# Editing a minibinder against a Lacinutrix GIN domain protein

The target is the auto-transporter adhesin head GIN domain-containing protein from Lacinutrix.

Target sequence: MLKQSAYRDSVKQNINLIKMMDSVQMNVLKSNQVMSVFSKSKTVRIEIYDGGQLDGDRITLKANDKTLLTNFETKAEPKVVNLELNAKKTALVLTANNVGTMSTNTAVIEIFVDGQKIRALTNLKTNESTQVDLYLK

Starting binder sequence: SEDEERRKKVKKALDKLKEALLKILKKRGLSEEEAIETIFVIMAQIVGKTRNKKVKRDIVDYIMFDPAFDEVGENYIIIH

Predicted starting complex, target first:
Amino acid sequence: MLKQSAYRDSVKQNINLIKMMDSVQMNVLKSNQVMSVFSKSKTVRIEIYDGGQLDGDRITLKANDKTLLTNFETKAEPKVVNLELNAKKTALVLTANNVGTMSTNTAVIEIFVDGQKIRALTNLKTNESTQVDLYLK
Amino acid sequence: SEDEERRKKVKKALDKLKEALLKILKKRGLSEEEAIETIFVIMAQIVGKTRNKKVKRDIVDYIMFDPAFDEVGENYIIIH
């Protein structure tokens, strides 16, 4: 049983491998990073809300070729998007359409998948994107 | 195509690595389940050290799609 060894803890920190049990953890997702997640279910609930101060940040959300939200202003109230996965891999791409008064566009993406909640914090400049890949098993 | 050939080369290399590591780890006394999880972690570490974005994505696709990792993969999130 190697799950709790000091080696495993070090490896998790050094290679960005995160156990699903830490679903309350806020995962910072940079524009040069992709977060890859398993799903056994074809249905996924996505909630997007403002990650900082409400300052007019707008985002566009796509799942592969399908646009789910266009130039949507994030607010404290979560915007719910329910998604059916129709491919073995779905690239969920969030693009910052602007930056608000705080010089960056900050959003939280919560993904509810297989009874777990995954949280990602994004902090993007205008026209930067971040990506979550959902792998349907 | 170049992408198809690259994906084939990466898959072939990873299949060989998986087979070799499984033999070594089982000789060292790990159960198959323990060995598979260890291999998954090793491959995720390789992802983190890979600079070529296309190869990096090929490796992630491999470990996320390969049926050997189905039970292990569902317990992890990979940021790469």
């Amino acid at each position: 049983m190697l799950k709790q060894s000091a080696y495993r803890d070090s490896v998790k920190q050094n290679i960005n491998l995160i156990k699903m049990m830490d679903s309350v953890q806020m995962n910072v997702l940079k524009s040069n990073q992709v977060m890859s997640v398993f799903s056994k279910s074809k249905t996924v609930r996505i909630e997007i809300y403002d990650g900082g101060q409400l300052d007019g940040d707008r985002i566009t959300l796509k799942a592969n070729d399908k646009t789910l939200l266009t130039n949507f202003e994030t607010k404290a109230e979560p915007k719910v998007v329910n998604l059916e996965l129709n491919a073995k891999k779905t690239a969920l791409v969030l693009t910052a359409n602007n930056v608000g008064t705080m010089s960056t566009n900050t959003a939280v993406i919560e993904i509810f998948v297989d009874g777990q909640k995954i949280r990602a914090l994004t902090n993007l400049k205008t026209n930067e994107s971040t990506q979550v890949d959902l792998y349907l098993k | 195509s170049e992408d198809e050939e690259r994906r084939k080369k990466v898959k072939k290399a990873l299949d060989k690595l998986k087979e070799a590591l499984l033999k070594i780890l089982k000789k060292r006394g790990l159960s198959e389940e323990e060995a598979i999880e260890t291999i998954f972690v090793i491959m995720a570490q390789i992802v983190g050290k890979t600079r070529n974005k296309k190869v990096k994505r090929d490796i992630v696709d491999y470990i996320m799609f390969d049926p050997a990792f189905d039970e292990v993969g569902e317990n992890y999130i990979i940021i790469h």

Every structure and outcome here is a computed prediction, with no experimental measurement behind it.

## Gly48 to Val

Would changing Gly48 to Val be likely to weaken the binder's hold on the target? Probably not; the predicted hold stays about the same.

Gly48, in the binder's second helix, has no lasting contact with the target. Valine adds a small branched side chain that only grazes the target's Ile15 and Asn16, apparently too lightly to matter. The starting design remains the incumbent, the best design so far.

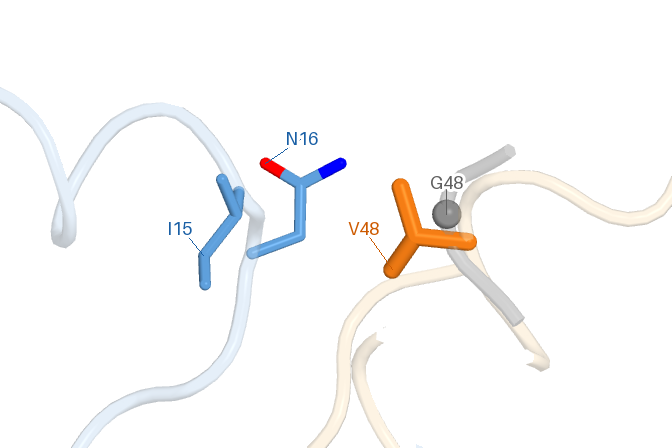
Gly48 to Val beside target Ile15 and Asn16, with the old side chain gray, the new one orange and target residues blue. Dashes in these pictures mark polar contacts in a single prediction; the text follows the consensus of the predictions, so the two can differ.

## Phe65 to Glu

Is binding enhanced in the Phe65 to Glu mutant? No, predicted binding is greatly diminished.

Phe65, in the binder's third helix, rests against the target's Lys88 and Tyr135. With glutamate there, the binder can no longer be placed reliably on the target. An acid might seem a good partner for lysine, but this patch probably wants a nonpolar ring against the lysine's hydrocarbon stem and the tyrosine. The edit is dropped.

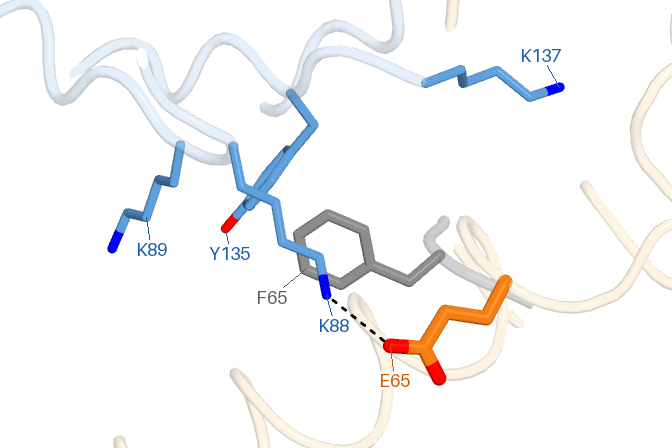
Phe65 to Glu, with target Lys88, Lys89, Tyr135 and Lys137.

## Val10 to Ile and His80 to Thr

Does pairing Val10 to Ile with His80 to Thr improve or worsen binding? It improves predicted binding.

Position 10, in the binder's first helix, makes no persistent target contact with either side chain. Position 80 ends the binder's strand and keeps its backbone hydrogen bond to target Val34. Histidine also leans on Val34 and hydrogen bonds to target Ser36, whereas threonine trades these for a further hydrogen bond to the Val34 backbone. That may secure the strand's end, but neither edit can be credited alone. Both enter the new incumbent.

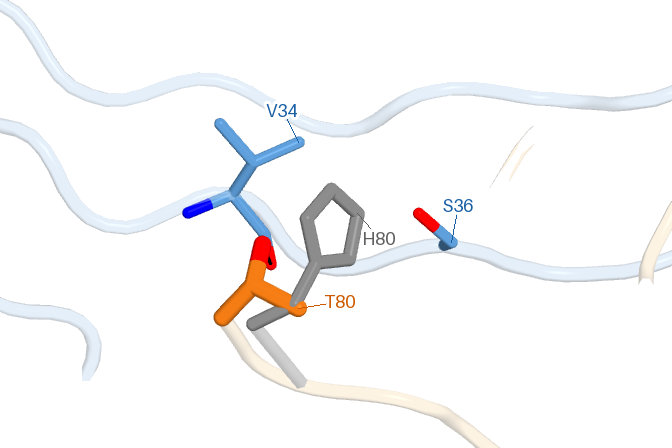
His80 to Thr, with target Val34 and Ser36.

## Glu37 to Tyr

Would Glu37 to Tyr be likely to compromise the binder's hold? Yes, the prediction is a severe loss.

Glu37, in the binder's second helix, forms a salt bridge with target Arg8 in the starting design but has no stable partner on the target in the incumbent. Even so, the tyrosine mutant has no dependable bound arrangement. The incumbent's contacts do not explain this, and Glu37 stays.

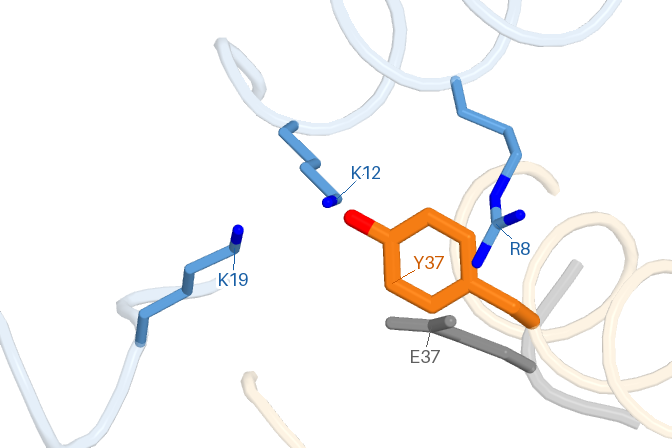
Glu37 to Tyr, with the mutant laid onto the incumbent's pose near target Arg8, Lys12 and Lys19.

## Ile42 to Tyr

Does the Ile42 to Tyr mutant bind more strongly? No, computed binding is essentially unaltered.

Neither residue engages the target consistently from this spot in the binder's second helix, so the larger ring seems to have nothing to add. The incumbent stands.

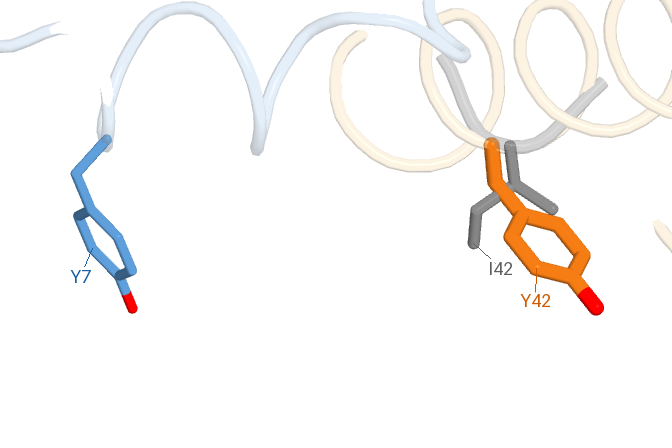
Ile42 to Tyr, with target Tyr7.

## Gln45 to Val and Phe65 to Tyr

Do Gln45 to Val and Phe65 to Tyr together help or hurt binding? They are predicted to hurt it.

In the binder's second helix, Gln45 brushes target Asn14, while valine sits against target Val11. Tyrosine at binder position 65 keeps the contact with target Lys88 but loses the one with Tyr135. Elsewhere, target Leu17 loses binder Val41 and gains binder Ile78, and binder Ile79 meets target Asn16. The added hydroxyl may shift the ring unfavorably, though either edit could be responsible. Neither is kept.

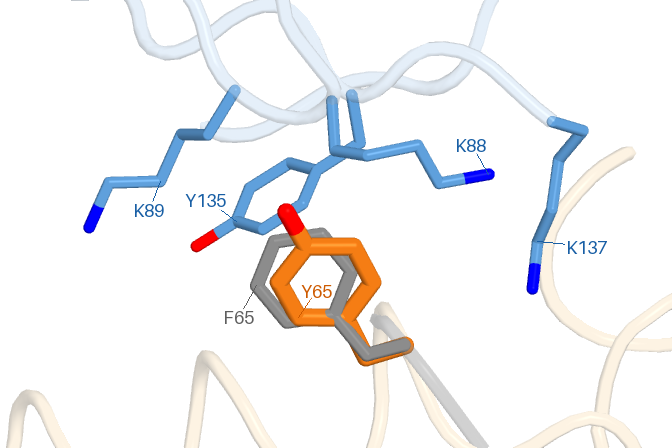
Phe65 to Tyr, with target Lys88, Lys89, Tyr135 and Lys137.

## Asn75 to Trp

Is Asn75 to Trp likely to loosen the binder's grip? Yes, the modelled grip weakens.

Asn75 lies in the binder's fourth helix, just before the strand, and its backbone hydrogen bonds to that of target Met20. Tryptophan preserves this bond and adds no contact, so the contacts leave the loss unexplained. Perhaps a bulky ring suits this junction poorly. Asn75 is retained.

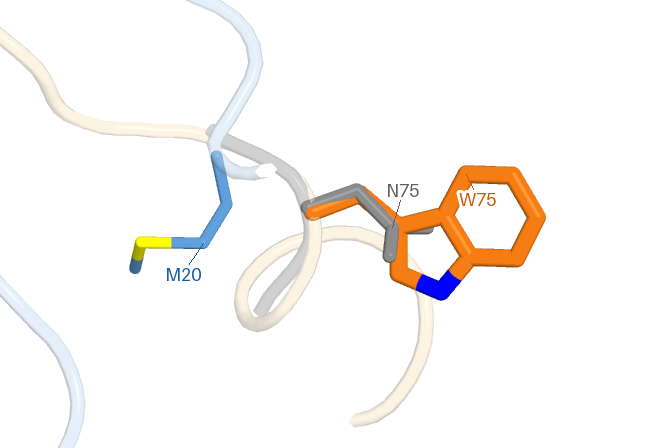
Asn75 to Trp, with target Met20.

## Phe69 to Tyr and Ile77 to Val

Is binding enhanced by combining Phe69 to Tyr with Ile77 to Val? No, it is expected to stay much the same.

Phe69, in a binder loop, only skims target Phe38, and tyrosine makes fuller contact. On the binder's strand, valine does what Ile77 does, pairing with the backbone of target Ile18 and nestling among Met20, Met35, Val37 and Ile118. This hydrophobic patch seems to accept either branched side chain, although the edits could also offset each other. The incumbent is unchanged.

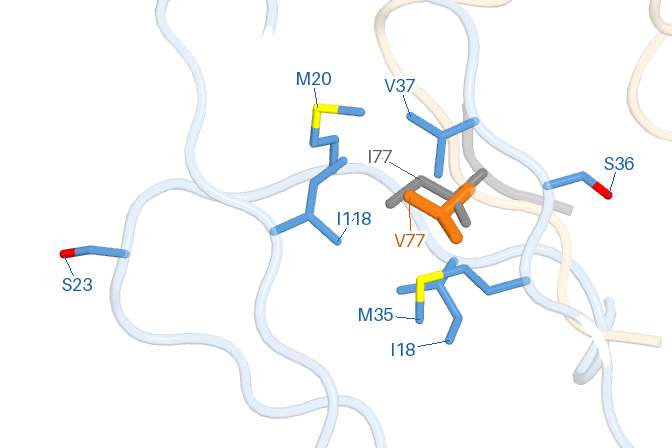
Ile77 to Val, with target residues including Ile18, Met20, Met35, Val37 and Ile118.

## Asp61 to Gln

Does Asp61 to Gln improve or worsen binding to the target? It worsens predicted binding.

From the binder's third helix, Asp61 forms a salt bridge with target Lys89 and a hydrogen bond with target Tyr135. Neutral glutamine makes only glancing contact with them. Binder Arg57 also loses its salt bridge to target Asp133, along with its close approach to the like-charged Lys89. The aspartate's negative charge probably holds this polar cluster together, and it stays.

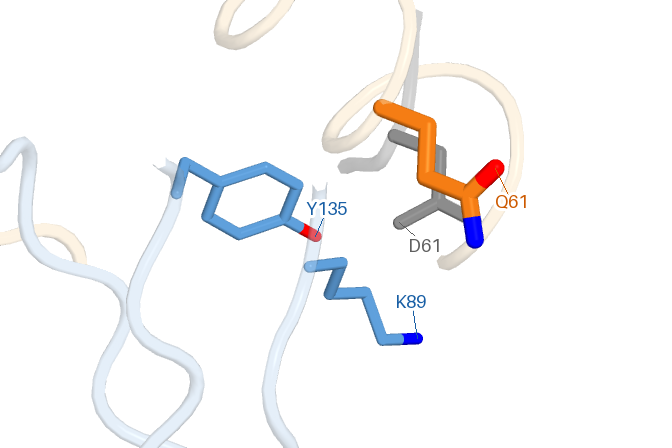
Asp61 to Gln, with target Lys89 and Tyr135.

## Phe69 to Leu

Would Phe69 to Leu compromise the hold on the target? Yes, it is predicted to do so.

The binder's loop residue gives up its light touch on target Phe38. Its neighbors adjust: binder Asp70 and Glu74 settle against Phe38, Glu74 also meets target Lys137, and binder Met64 loses a backbone hydrogen bond to Lys137. Since the mutant carrying tyrosine here holds its ground, an aromatic ring may help organize this region. The edit is discarded.

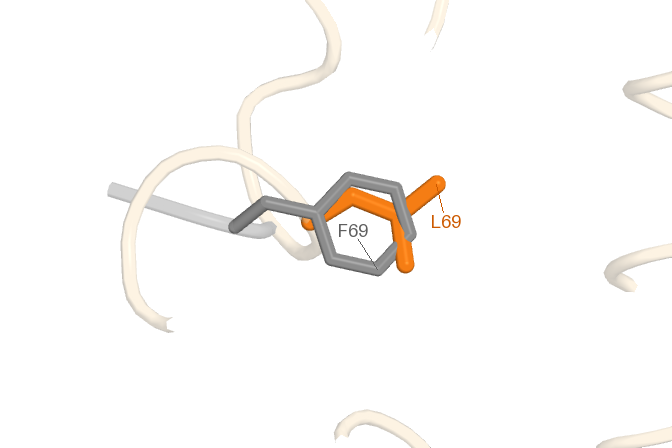
Phe69 to Leu, with no target residue close enough to be drawn.

## Phe40 to Val and Ile79 to Leu

Is binding strengthened in the mutant with Phe40 to Val and Ile79 to Leu? No, predicted binding falls sharply.

Position 40, in the binder's second helix, still touches target Leu17, though with a smaller side chain. On the strand, leucine keeps Ile79's backbone pairing with target Asn16 and its contacts with Gln33 and Met35, but leaves target Ile18 and engages Asn16 more. Binder Glu74 also picks up target Phe38. Thinner cover over Leu17 or the loss of a strand-favoring isoleucine could each be costly, and this mutant cannot separate them. Both edits are dropped.

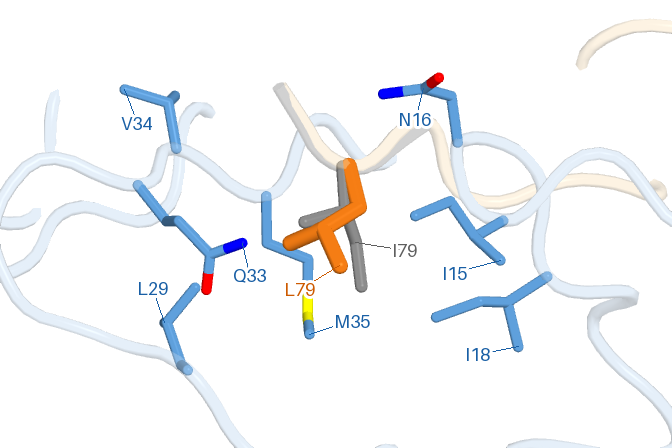
Ile79 to Leu, with target residues including Asn16, Ile18, Gln33 and Met35.

## Ile63 to Leu and Thr80 to His

Do Ile63 to Leu and Thr80 to His improve or worsen binding? They worsen computed binding considerably.

Position 63, in the binder's third helix, just reaches target Phe38 either way. Histidine at position 80 regains its contacts with target Val34 and Ser36 but forfeits threonine's extra hydrogen bond to the Val34 backbone, and binder Phe40 comes away from target Leu17. This fits a preference for threonine over histidine, but both comparisons include a second edit. The incumbent stays.

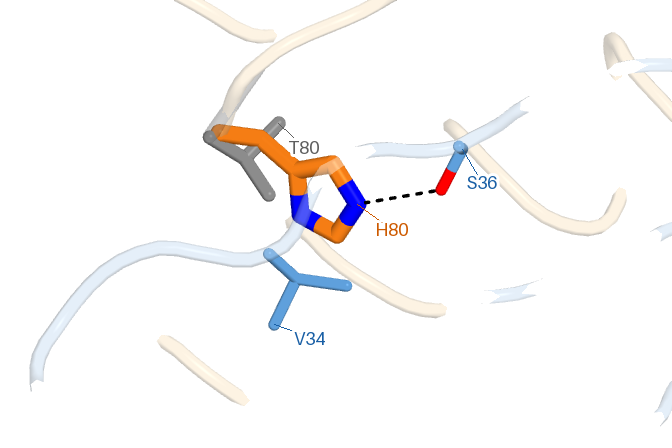
Thr80 to His, with target Val34 and Ser36.

## Thr80 to Tyr

Would Thr80 to Tyr be likely to weaken the binder's hold? Unlikely; the hold is predicted to tighten.

Tyrosine keeps the backbone pairing with target Val34 and replaces threonine's extra hydrogen bond with packing against that valine. In addition, binder Lys53 hydrogen bonds to the backbone of target Asn32, and binder Ile78 meets target Leu17. Histidine also lies against Val34, so that contact alone is probably not the reason; the larger ring may seat the whole strand better. This mutant becomes the incumbent.

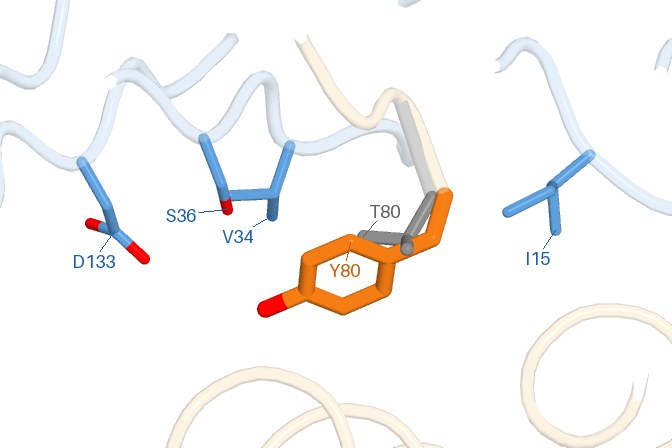
Thr80 to Tyr, with target Ile15, Val34, Ser36 and Asp133.

## Ile79 to Asp

Is binding enhanced by Ile79 to Asp? No, it is drastically diminished in the prediction.

The binder's Ile79 pairs with the backbone of target Asn16 and tucks its side chain among Asn16, Ile18, Gln33 and Met35. With aspartate, no convincing complex emerges. A charge is probably expensive to bury in this partly hydrophobic site, and aspartate is also a poor strand former. Ile79 stays.

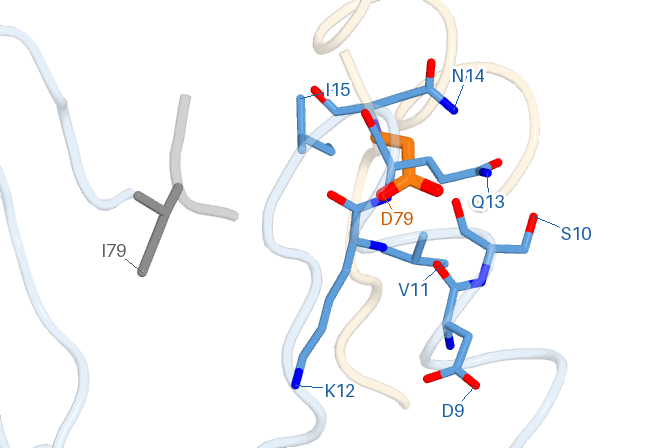
Ile79 to Asp, with the mutant laid onto the incumbent's pose and target residues Asp9 through Ile15 drawn.

## Gly73 to Arg

Does Gly73 to Arg help or hinder binding? It is predicted to help.

Gly73, in the binder's fourth helix, scarcely reaches target Phe38, whereas arginine lies against it. A long side chain ending in a flat, positive group suits an aromatic ring, which may explain the gain even though binder Phe40 loses contact with target Leu17. Arg73 joins the incumbent.

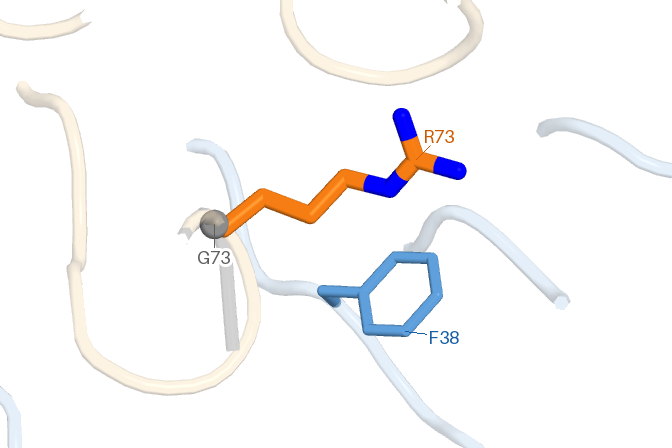
Gly73 to Arg, with target Phe38.

## Arg57 to Pro and Ile77 to Val

Would Arg57 to Pro together with Ile77 to Val compromise the hold? Probably not; the modelled hold is about the same.

Proline, in the binder's third helix, removes Arg57's salt bridge with target Asp133 but also its likely repulsion from target Lys89, and these may cancel. Valine at position 77 keeps the backbone pairing with target Ile18 and the contacts with Met20, Met35 and Ile118, while adding Val37. Neither edit is carried forward.

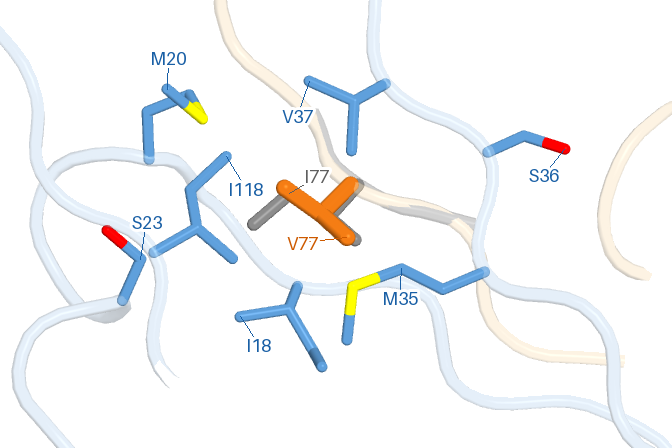
Ile77 to Val, with target residues including Ile18, Met20, Met35, Val37 and Ile118.

## The final design and what the target wants

The best design overall is the Gly73 to Arg mutant, which also differs from the start by Val10 to Ile and His80 to Tyr. It is predicted to bind far better than the starting design, and its interface is modelled with confidence.

Final binder sequence: SEDEERRKKIKKALDKLKEALLKILKKRGLSEEEAIETIFVIMAQIVGKTRNKKVKRDIVDYIMFDPAFDEVRENYIIIY

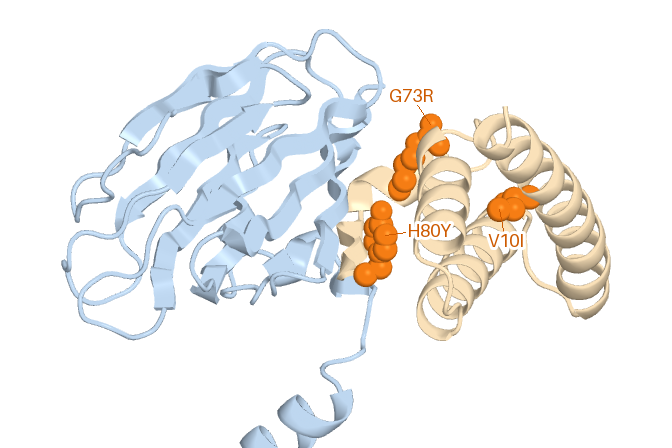
The whole final complex, with the target pale blue, the binder pale orange and side chains that differ from the start shown as orange spheres.

The predictions favor a binder whose residues 75 to 80 pair, backbone to backbone, with the target's Asn16, Ile18 and Met20 on one side and Val34 and Ser36 on the other. Binder positions 77 and 79 suit branched hydrophobic side chains: isoleucine or apparently valine at 77, and isoleucine at 79. Tyrosine does best of the residues tried at 80. Binder Val41, Ala44, Tyr76 and Ile78 cover target Leu17.

Away from the strand, the predictions favor an acid at binder position 61 facing target Lys89, and phenylalanine at 65 against target Lys88 and Tyr135. Around target Phe38, they favor arginine at 73 and an aromatic ring at 69, alongside binder Met64 and Glu74, the latter also salt bridging to target Lys40.

The clearest things to avoid are acids at binder positions 65 and 79 and tyrosine at 37, followed by glutamine at 61, leucine at 69 and tryptophan at 75. Positions 37 and 69 add a caution: a residue with little direct contact can still matter to predicted binding.